Scientist: The target is a Sel1 repeat family protein from Verrucomicrobiota, possibly just one domain of it, and the binder is a helical minibinder of 68 residues.

The target sequence is: MYQNGEGVPQNYSKAVKWFRKAAEQGDSNAQYRLGLKYSVGHGVPQDYSEAAKWFYKSAEQGNTGAQLSLARMYDRGNGVQQNDISAYMWSNLAASGGLERAEAHRDIIRQRISKEQIVEAERLSTEWLQKRTKRQK

The starting binder is: SRAEELFGMAKEARQTAREQGNDALFDAADEYEQMALDMVKAGVTDAVRLDQLEQEIEFVRSQLEKAQ

The predicted pose of the binder on its target:
């Protein structure tokens, strides 16, 4: 929690600070939006490493947009080490969660990885889902 | 509706980012386009949510204009 600037009567500075506070308190949509701001440098200096961290926190909560954003970061190696299996896994999870445009991203990755790598990424997706939902229906 | 206007603006920004080969702006515009589409489908009229998304889309558009 930052202390300077909280009493400043500038709407955008005040809004960004409160938005970040929601993300720090675990609001999945706020984490996702903050990750997007870091990825393009909107209101904060551009920082792919920070973007990936916020996307990861939101993606682990099941936010499908964050899962796709994280997949794209692994696809390109932005803020994380490039990794096709991780990129496929997160695209596949986003698609499984109902985000239709994630299917296109997953399919692009599928074109450049081996069948064995696809099987591994699918297994990781299934394990992630089982870990998060197998005690719930 | 405002949400429909934002959807169109984000879609145009995504297309422009693709033409420029700017992956970061493309990804952001693509996500904002989806957010706007979801707001259209849900009938969102909340001015705070719409203003925030508009600011985000306008930022992307401004960056695309600077790159030209």
């Amino acid at each position: 929690m930052y202390q300077n600037g909280e009493g400043v009567p500038q709407n955008y500075s005040k809004a960004v600070k409160w938005f970040r506070k929601a993300a720090e308190q675990g609001d999945s949509n706020a984490q996702y939006r903050l990750g997007l701001k870091y990825s393009v440098g909107h209101g904060v200096p551009q920082d792919y490493s920070e973007a990936a961290k916020w996307f990861y926190k939101s993606a682990e909560q099941g936010n499908t947009g964050a899962q796709l954003s994280l997949a794209r970061m692994y696809d390109r190696g932005n803020g994380v080490q490039q990794n096709d299996i991780s990129a496929y896994m997160w695209s596949n999870l986003a698609a499984s969660g109902g985000l239709e445009r994630a299917e296109a991203h997953r399919d692009i990755i599928r074109q450049r990885i081996s069948k064995e790598q696809i099987v591994e990424a699918e297994r990781l997706s299934t394990e992630w889902l089982q870990k998060r939902t197998k005690r719930q229906k | 509706s405002r949400a429909e206007e934002l959807f169109g603006m984000a879609k145009e920004a995504r297309q422009t980012a693709r033409e420029q080969g700017n992956d970061a702006l493309f990804d952001a515009a693509d996500e904002y386009e989806q957010m706007a589409l979801d707001m259209v489908k849900a009938g969102v009229t909340d001015a705070v949510r719409l203003d925030q998304l508009e600011q985000e889309i306008e930022f992307v558009r401004s960056q695309l204009e600077k790159a030209q």

What is the site like?

Colleague: It is mostly helical. The target offers positive charges at R33, K37, R72, R76 and R101, nonpolar surface at Y32, L36 and V40, and a loop carrying G41 and H42. The binder meets it with helices 2 and 3. Every structure and outcome we discuss is computed, and none is measured.

Scientist: The first mutant has E31→R and L53→V. Binder E31, in helix 2, pairs with target R72 and R101, hydrogen-bonds to target Y32, and packs against it and L36. Binder L53, in helix 3, grazes target R33. Does this strengthen, weaken or preserve binding?

Colleague: Preserves it, by this estimate, so the start remains our working design. R31 keeps the packing but puts positive charge near target R72, while V53 still grazes R33. Binder E33 picks up a salt bridge to target R101, which may offset the lost ones.

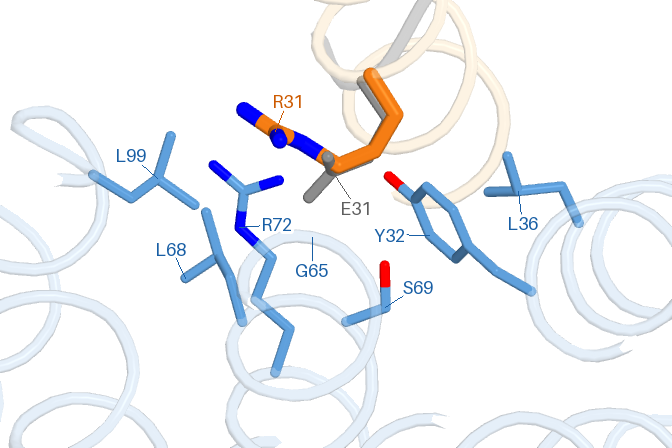
E31→R near target Y32, L36 and R72, with the old side chain gray, the new one orange and target residues blue. These views use one predicted model apiece and draw its polar contacts as dashes; the description keeps to bonds found in a majority of the models.

Scientist: In helix 2, binder D30 forms salt bridges with target R72 and R101, and binder Y32 rests on target L36. How do D30→G and Y32→M affect the bound state?

Colleague: It is predicted to be greatly destabilised, with no reliable placement of the binder. Glycine removes a charge and favors helices poorly, and methionine lacks the ring, so either could be responsible.

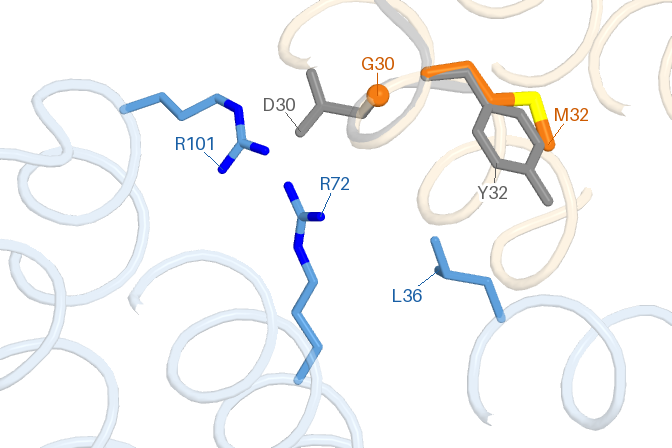
D30→G and Y32→M laid onto the earlier pose, with target L36, R72 and R101.

Scientist: Binder D23, in helix 2, packs and pairs with target R76, while Q55, in helix 3, brushes target H42. If we make D23→E and Q55→D, do we lose affinity?

Colleague: No, we are predicted to gain it, and this mutant becomes the working design. E23 keeps the R76 contacts with a longer side chain. D55 hydrogen-bonds to target H42 and packs against Y12. Those contacts may help, but the two edits can't be separated.

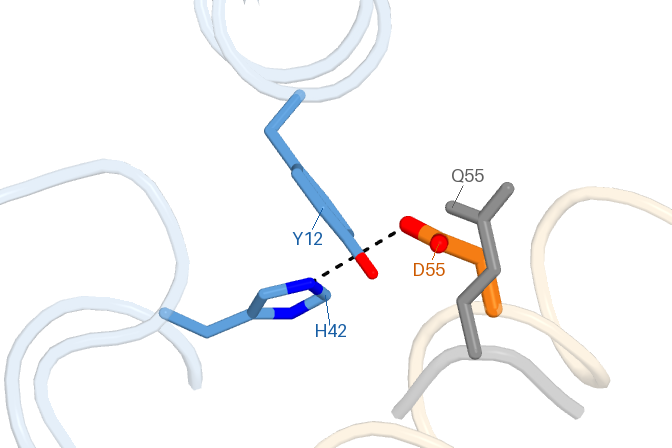
Q55→D beside target Y12 and H42.

Scientist: Binder D27, in helix 2, pairs with target R72 and R76, and D30 with R72 and R101. How does a mutant with D27→Q and D30→A stack up against the working design?

Colleague: Far behind it in the predictions, with no dependable pose. Neither replacement is charged, so the arginine cluster probably loses too many partners.

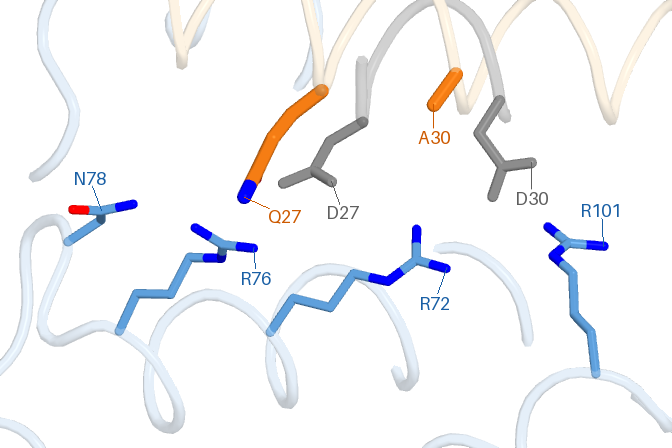
D27→Q and D30→A with target R72, R76 and R101.

Scientist: Take binder D30, between the target arginines, and binder Y32, on target L36. What is your estimate for D30→W with Y32→F?

Colleague: Binding weakens greatly, by this estimate, and the binder's position is uncertain. Tryptophan brings bulk and cannot form salt bridges, and phenylalanine drops a hydroxyl. The missing acid is a plausible cause.

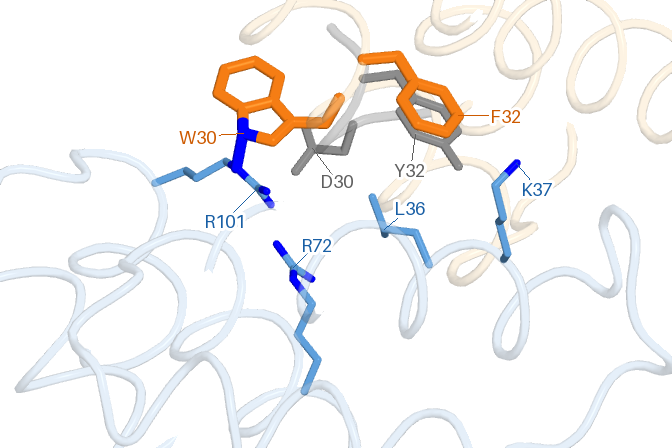
D30→W and Y32→F with target L36, R72 and R101.

Scientist: Binder E31 pairs with target R72 and R101 and contacts target Y32 and L36. One turn along, binder M35 lies against target Y32 and R33. What do E31→Q and M35→I do to the bound state?

Colleague: It is predicted to be stabilised, and both edits enter the working design. Q31 gives up the salt bridges, keeps its contacts with target Y32 and L36, and adds hydrogen bonds to S69 and the backbone of G65. I35 packs where methionine did. An amide can donate hydrogen bonds as well as accept them, which may suit this spot, though isoleucine could contribute too.

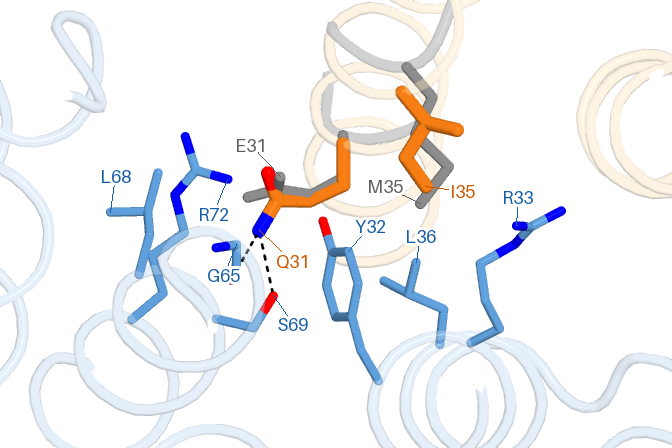
E31→Q and M35→I among target Y32, R33, L36, G65 and S69.

Scientist: Binder D27 pairs with target R72 and R76, and F59, in helix 3, covers target V40, G41 and H42. Do D27→G and F59→N cost affinity?

Colleague: Yes, predicted affinity falls steeply, and no convincing pose emerges. Losing both a charge pair and a broad nonpolar contact probably loosens both interface helices.

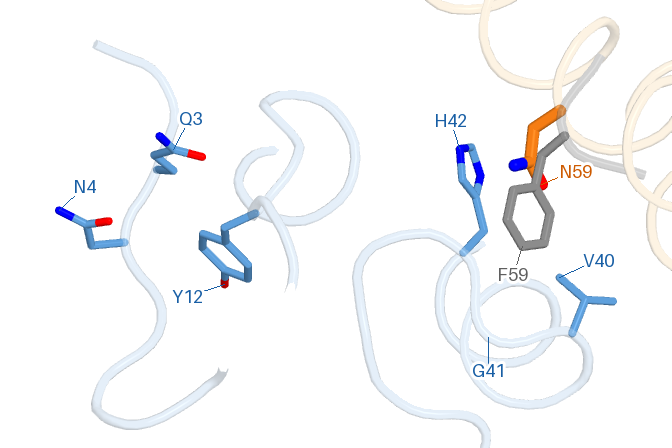
F59→N near target V40, G41 and H42.

Scientist: Binder Y32 sits on target L36. Binder Q34, also in helix 2, packs against target L99 and R101 and hydrogen-bonds to the latter. Where does Y32→F with Q34→W stand?

Colleague: Far behind the working design, as modelled. Both new rings keep the packing, but the hydrogen bond to R101 goes, and binder D55 leaves target Y12. The lost polar groups or the added bulk could be the cause.

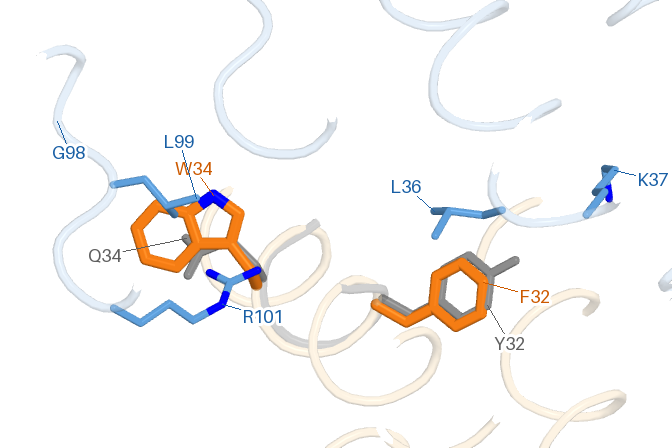
Q34→W and Y32→F beside target L36, L99 and R101.

Scientist: Binder E23 pairs with target R76, while Q63, in helix 3, has no lasting contact. Would E23→K with Q63→E strengthen, weaken or preserve binding?

Colleague: Weaken it greatly, by this estimate. Neither new residue holds on to the target, the binder shifts, and its D27 loses target R72. Repulsion between lysine and R76 is the likely reason.

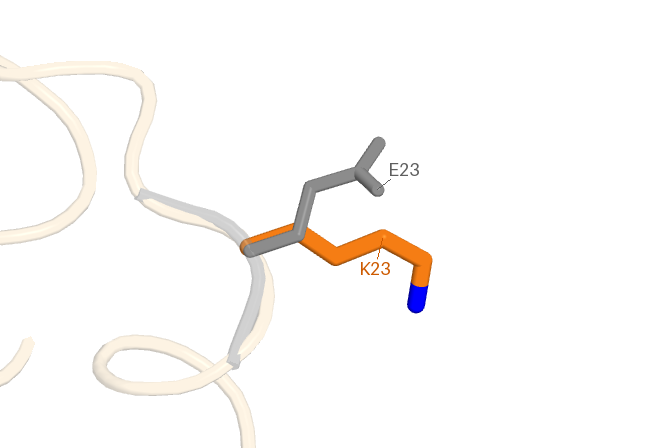
E23→K with the old binder laid onto the new pose, and no target residue near enough to draw.

Scientist: In helix 3, binder E56 pairs with target R33 and K37 and packs against H42, while F59 covers V40, G41 and H42. How does the bound state respond to E56→S and F59→T?

Colleague: It is strongly destabilised in the prediction, which gives no trustworthy pose. These small, neutral side chains probably replace neither the charge nor the ring's surface.

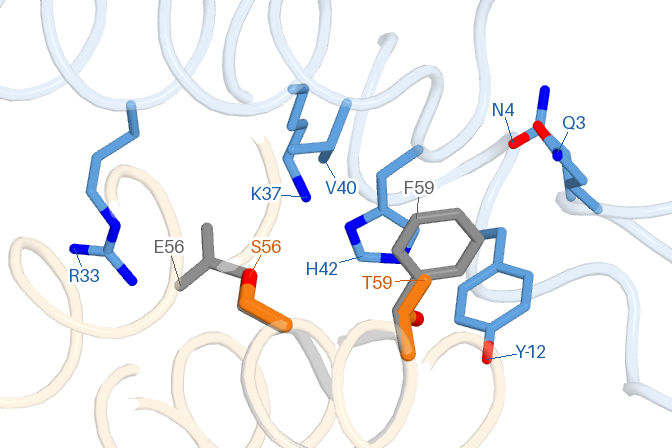
F59→T and E56→S laid onto the earlier pose, with target R33, K37, V40 and H42.

Scientist: Binder Q31 hydrogen-bonds to target Y32, S69 and G65, and Q34 contacts target L99 and R101. If we make Q31→E and Q34→S, does affinity drop?

Colleague: Yes, it is predicted to fall. E31 regains the salt bridges to target R72 and R101 but loses S69 and G65. S34 keeps the R101 hydrogen bond without the packing. This fits a preference for an amide at 31, though the smaller residue at 34 may also matter.

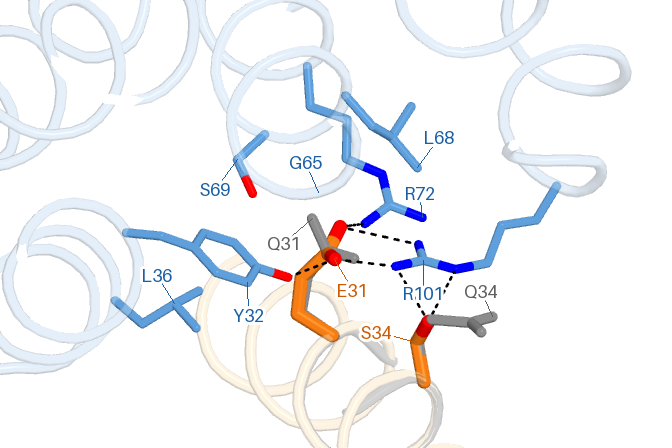
Q31→E and Q34→S with target G65, S69, R72 and R101.

Scientist: Binder A24, in helix 2, only skims target S39, V40 and Y48, and Q31 has those hydrogen bonds. How does A24→I with Q31→L compare?

Colleague: It is predicted to be far behind. I24 packs against target S39 and Y48, and L31 against target Y32, R33 and L36. But the binder shifts, breaking the salt bridges from its D27 to target R76 and its D30 to R72. Leucine cannot hydrogen-bond through its side chain, which may let the helix slip.

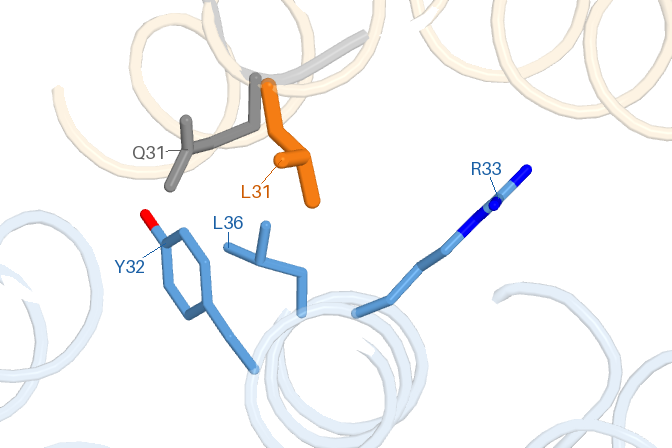
Q31→L with the old binder laid onto the new pose, near target Y32, R33 and L36.

Scientist: Binder Y32 packs on target L36, and E56 pairs with target R33 and K37. What do you estimate for Y32→H with E56→Q?

Colleague: Much weaker predicted binding. H32 hardly reaches L36. Q56 hydrogen-bonds to R33 and packs against K37 and H42, but forms no salt bridges. Lost packing and lost charge could both count.

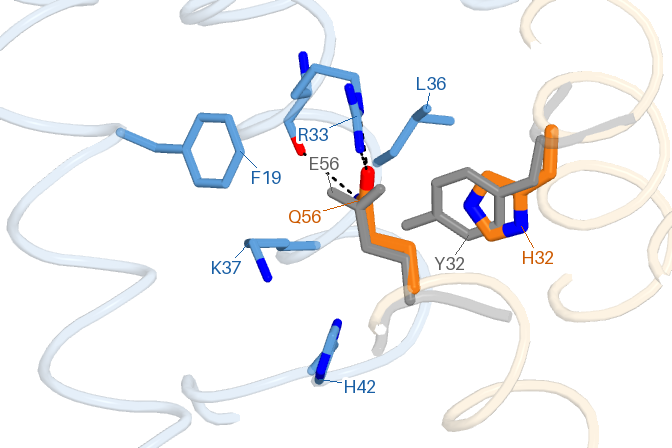
E56→Q and Y32→H with target R33, L36, K37 and H42.

Scientist: What about the bound state with A24→R and E56→D? The binder's alanine skims target S39, V40 and Y48, and its glutamate contacts R33, K37 and H42.

Colleague: It is essentially unaltered in the prediction, so the working design stays. R24 lies along target S39, V40, Q46 and Y48. D56 keeps both salt bridges and hydrogen-bonds to H42, suggesting that charge matters more than length there.

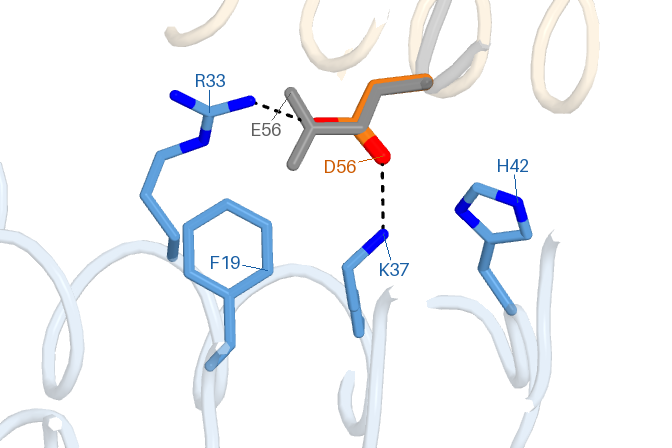
E56→D beside target R33, K37 and H42.

Scientist: Binder E5, in helix 1, has no stable target contact, and Q31 bonds to target Y32, S69 and G65. Do we lose affinity with E5→R and Q31→N?

Colleague: No, predicted affinity is about the same, and neither edit is carried forward. R5 also makes no stable contact. N31 keeps target Y32 and S69 and trades G65 for R101, so the shorter amide seems to serve too.

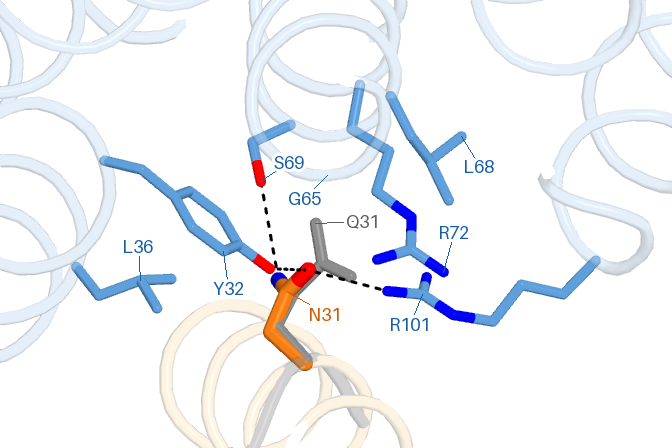
Q31→N among target Y32, G65, S69 and R101.

Scientist: Binder Q31, with its hydrogen bonds, and binder Y32 both pack against target L36. How does Q31→L with Y32→G stack up?

Colleague: Far behind, as computed. L31 packs against target Y32, R33 and L36, G32 loses contact, and the binder moves. Both mutants with leucine at 31 shift, which suggests that polar contacts help hold the alignment, though glycine may also weaken the helix.

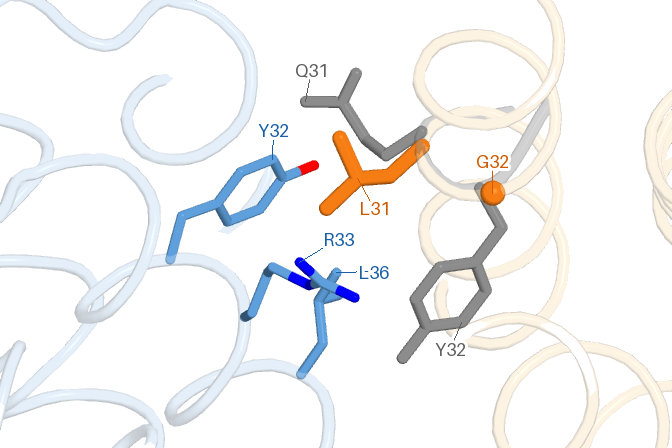
Q31→L and Y32→G with the old binder laid onto the new pose, near target Y32, R33 and L36.

Scientist: Binder I35 packs against target Y32 and R33, and Q63 has no steady partner. Do I35→W and Q63→H strengthen, weaken or preserve binding?

Colleague: They weaken it greatly, by this estimate. W35 keeps R33 but loses target Y32, and H63 finds no partner. Binder E56 also loses its salt bridge to target R33, so the large ring may be disturbing its neighbours.

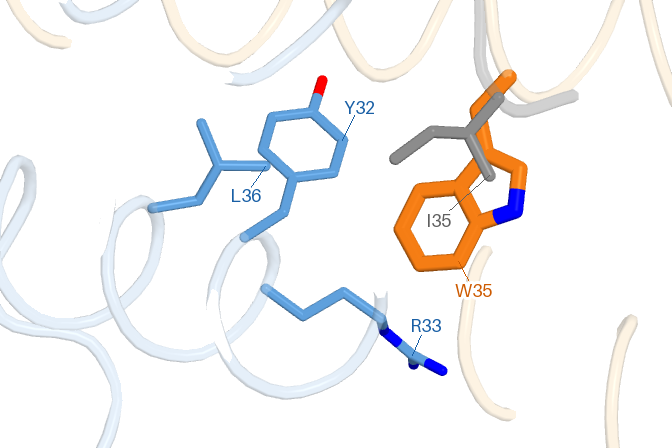
I35→W near target Y32, R33 and L36.

Scientist: In helix 3, binder R49 has no steady target contact, while D55 touches target Y12 and hydrogen-bonds to H42. What is the impact of R49→E and D55→S?

Colleague: The modelled bound state is about as stable, and we keep the working design. E49 makes no lasting contact, and S55 only brushes Y12 and H42. The D55 contacts thus look dispensable, unless the added negative charge at 49 compensates.

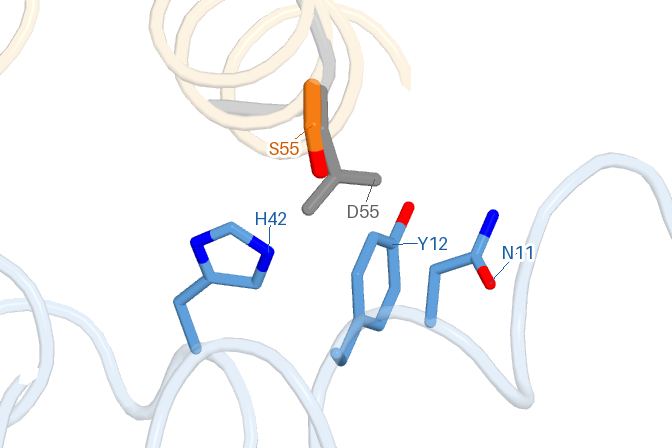
D55→S beside target Y12 and H42.

Scientist: Binder Y32 rests on target L36, and Q52, in helix 3, on target F19. Do Y32→F and Q52→M cost affinity?

Colleague: Yes, predicted affinity falls. F32 still packs against L36, and M52 reaches target W18 as well as F19. The contacts don't explain the loss.

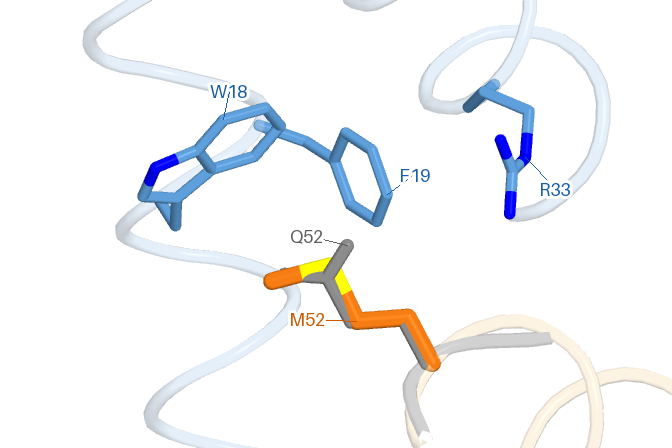
Q52→M near target W18 and F19.

Scientist: Which design is best overall?

Colleague: The working design, carrying D23→E, E31→Q, M35→I and Q55→D. It is predicted to bind far better than the start, and its modelled interface is well defined.

Its sequence is: SRAEELFGMAKEARQTAREQGNEALFDAADQYEQIALDMVKAGVTDAVRLDQLEDEIEFVRSQLEKAQ

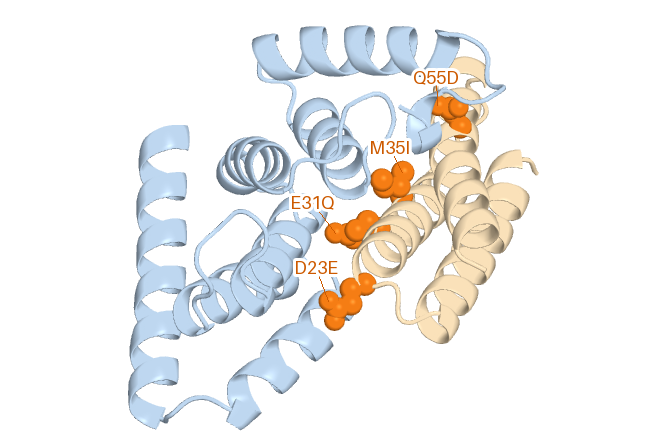
The final complex, with the target pale blue, the binder pale orange and the side chains that differ from the start as orange spheres.

Scientist: So what does this target want from a binder?

Colleague: The predictions favor acids at binder positions 23, 27 and 30, facing target R72, R76 and R101, and glutamate or aspartate at 56, facing R33 and K37. At 31 they favor an amide that hydrogen-bonds to target Y32 and S69.

For packing, they favor binder Y32 on target L36, I35 on target Y32 and R33, Q34 against L99 and R101, and F59 over V40, G41 and H42. Binder positions 24 and 55 appear more tolerant.

Since the edits come in pairs, these preferences are inferences. The predictions argue against neutralising or reversing those acids, leucine at 31, tryptophan at 34 or 35, a small polar residue at 59, and replacing the tyrosine at 32, even with phenylalanine.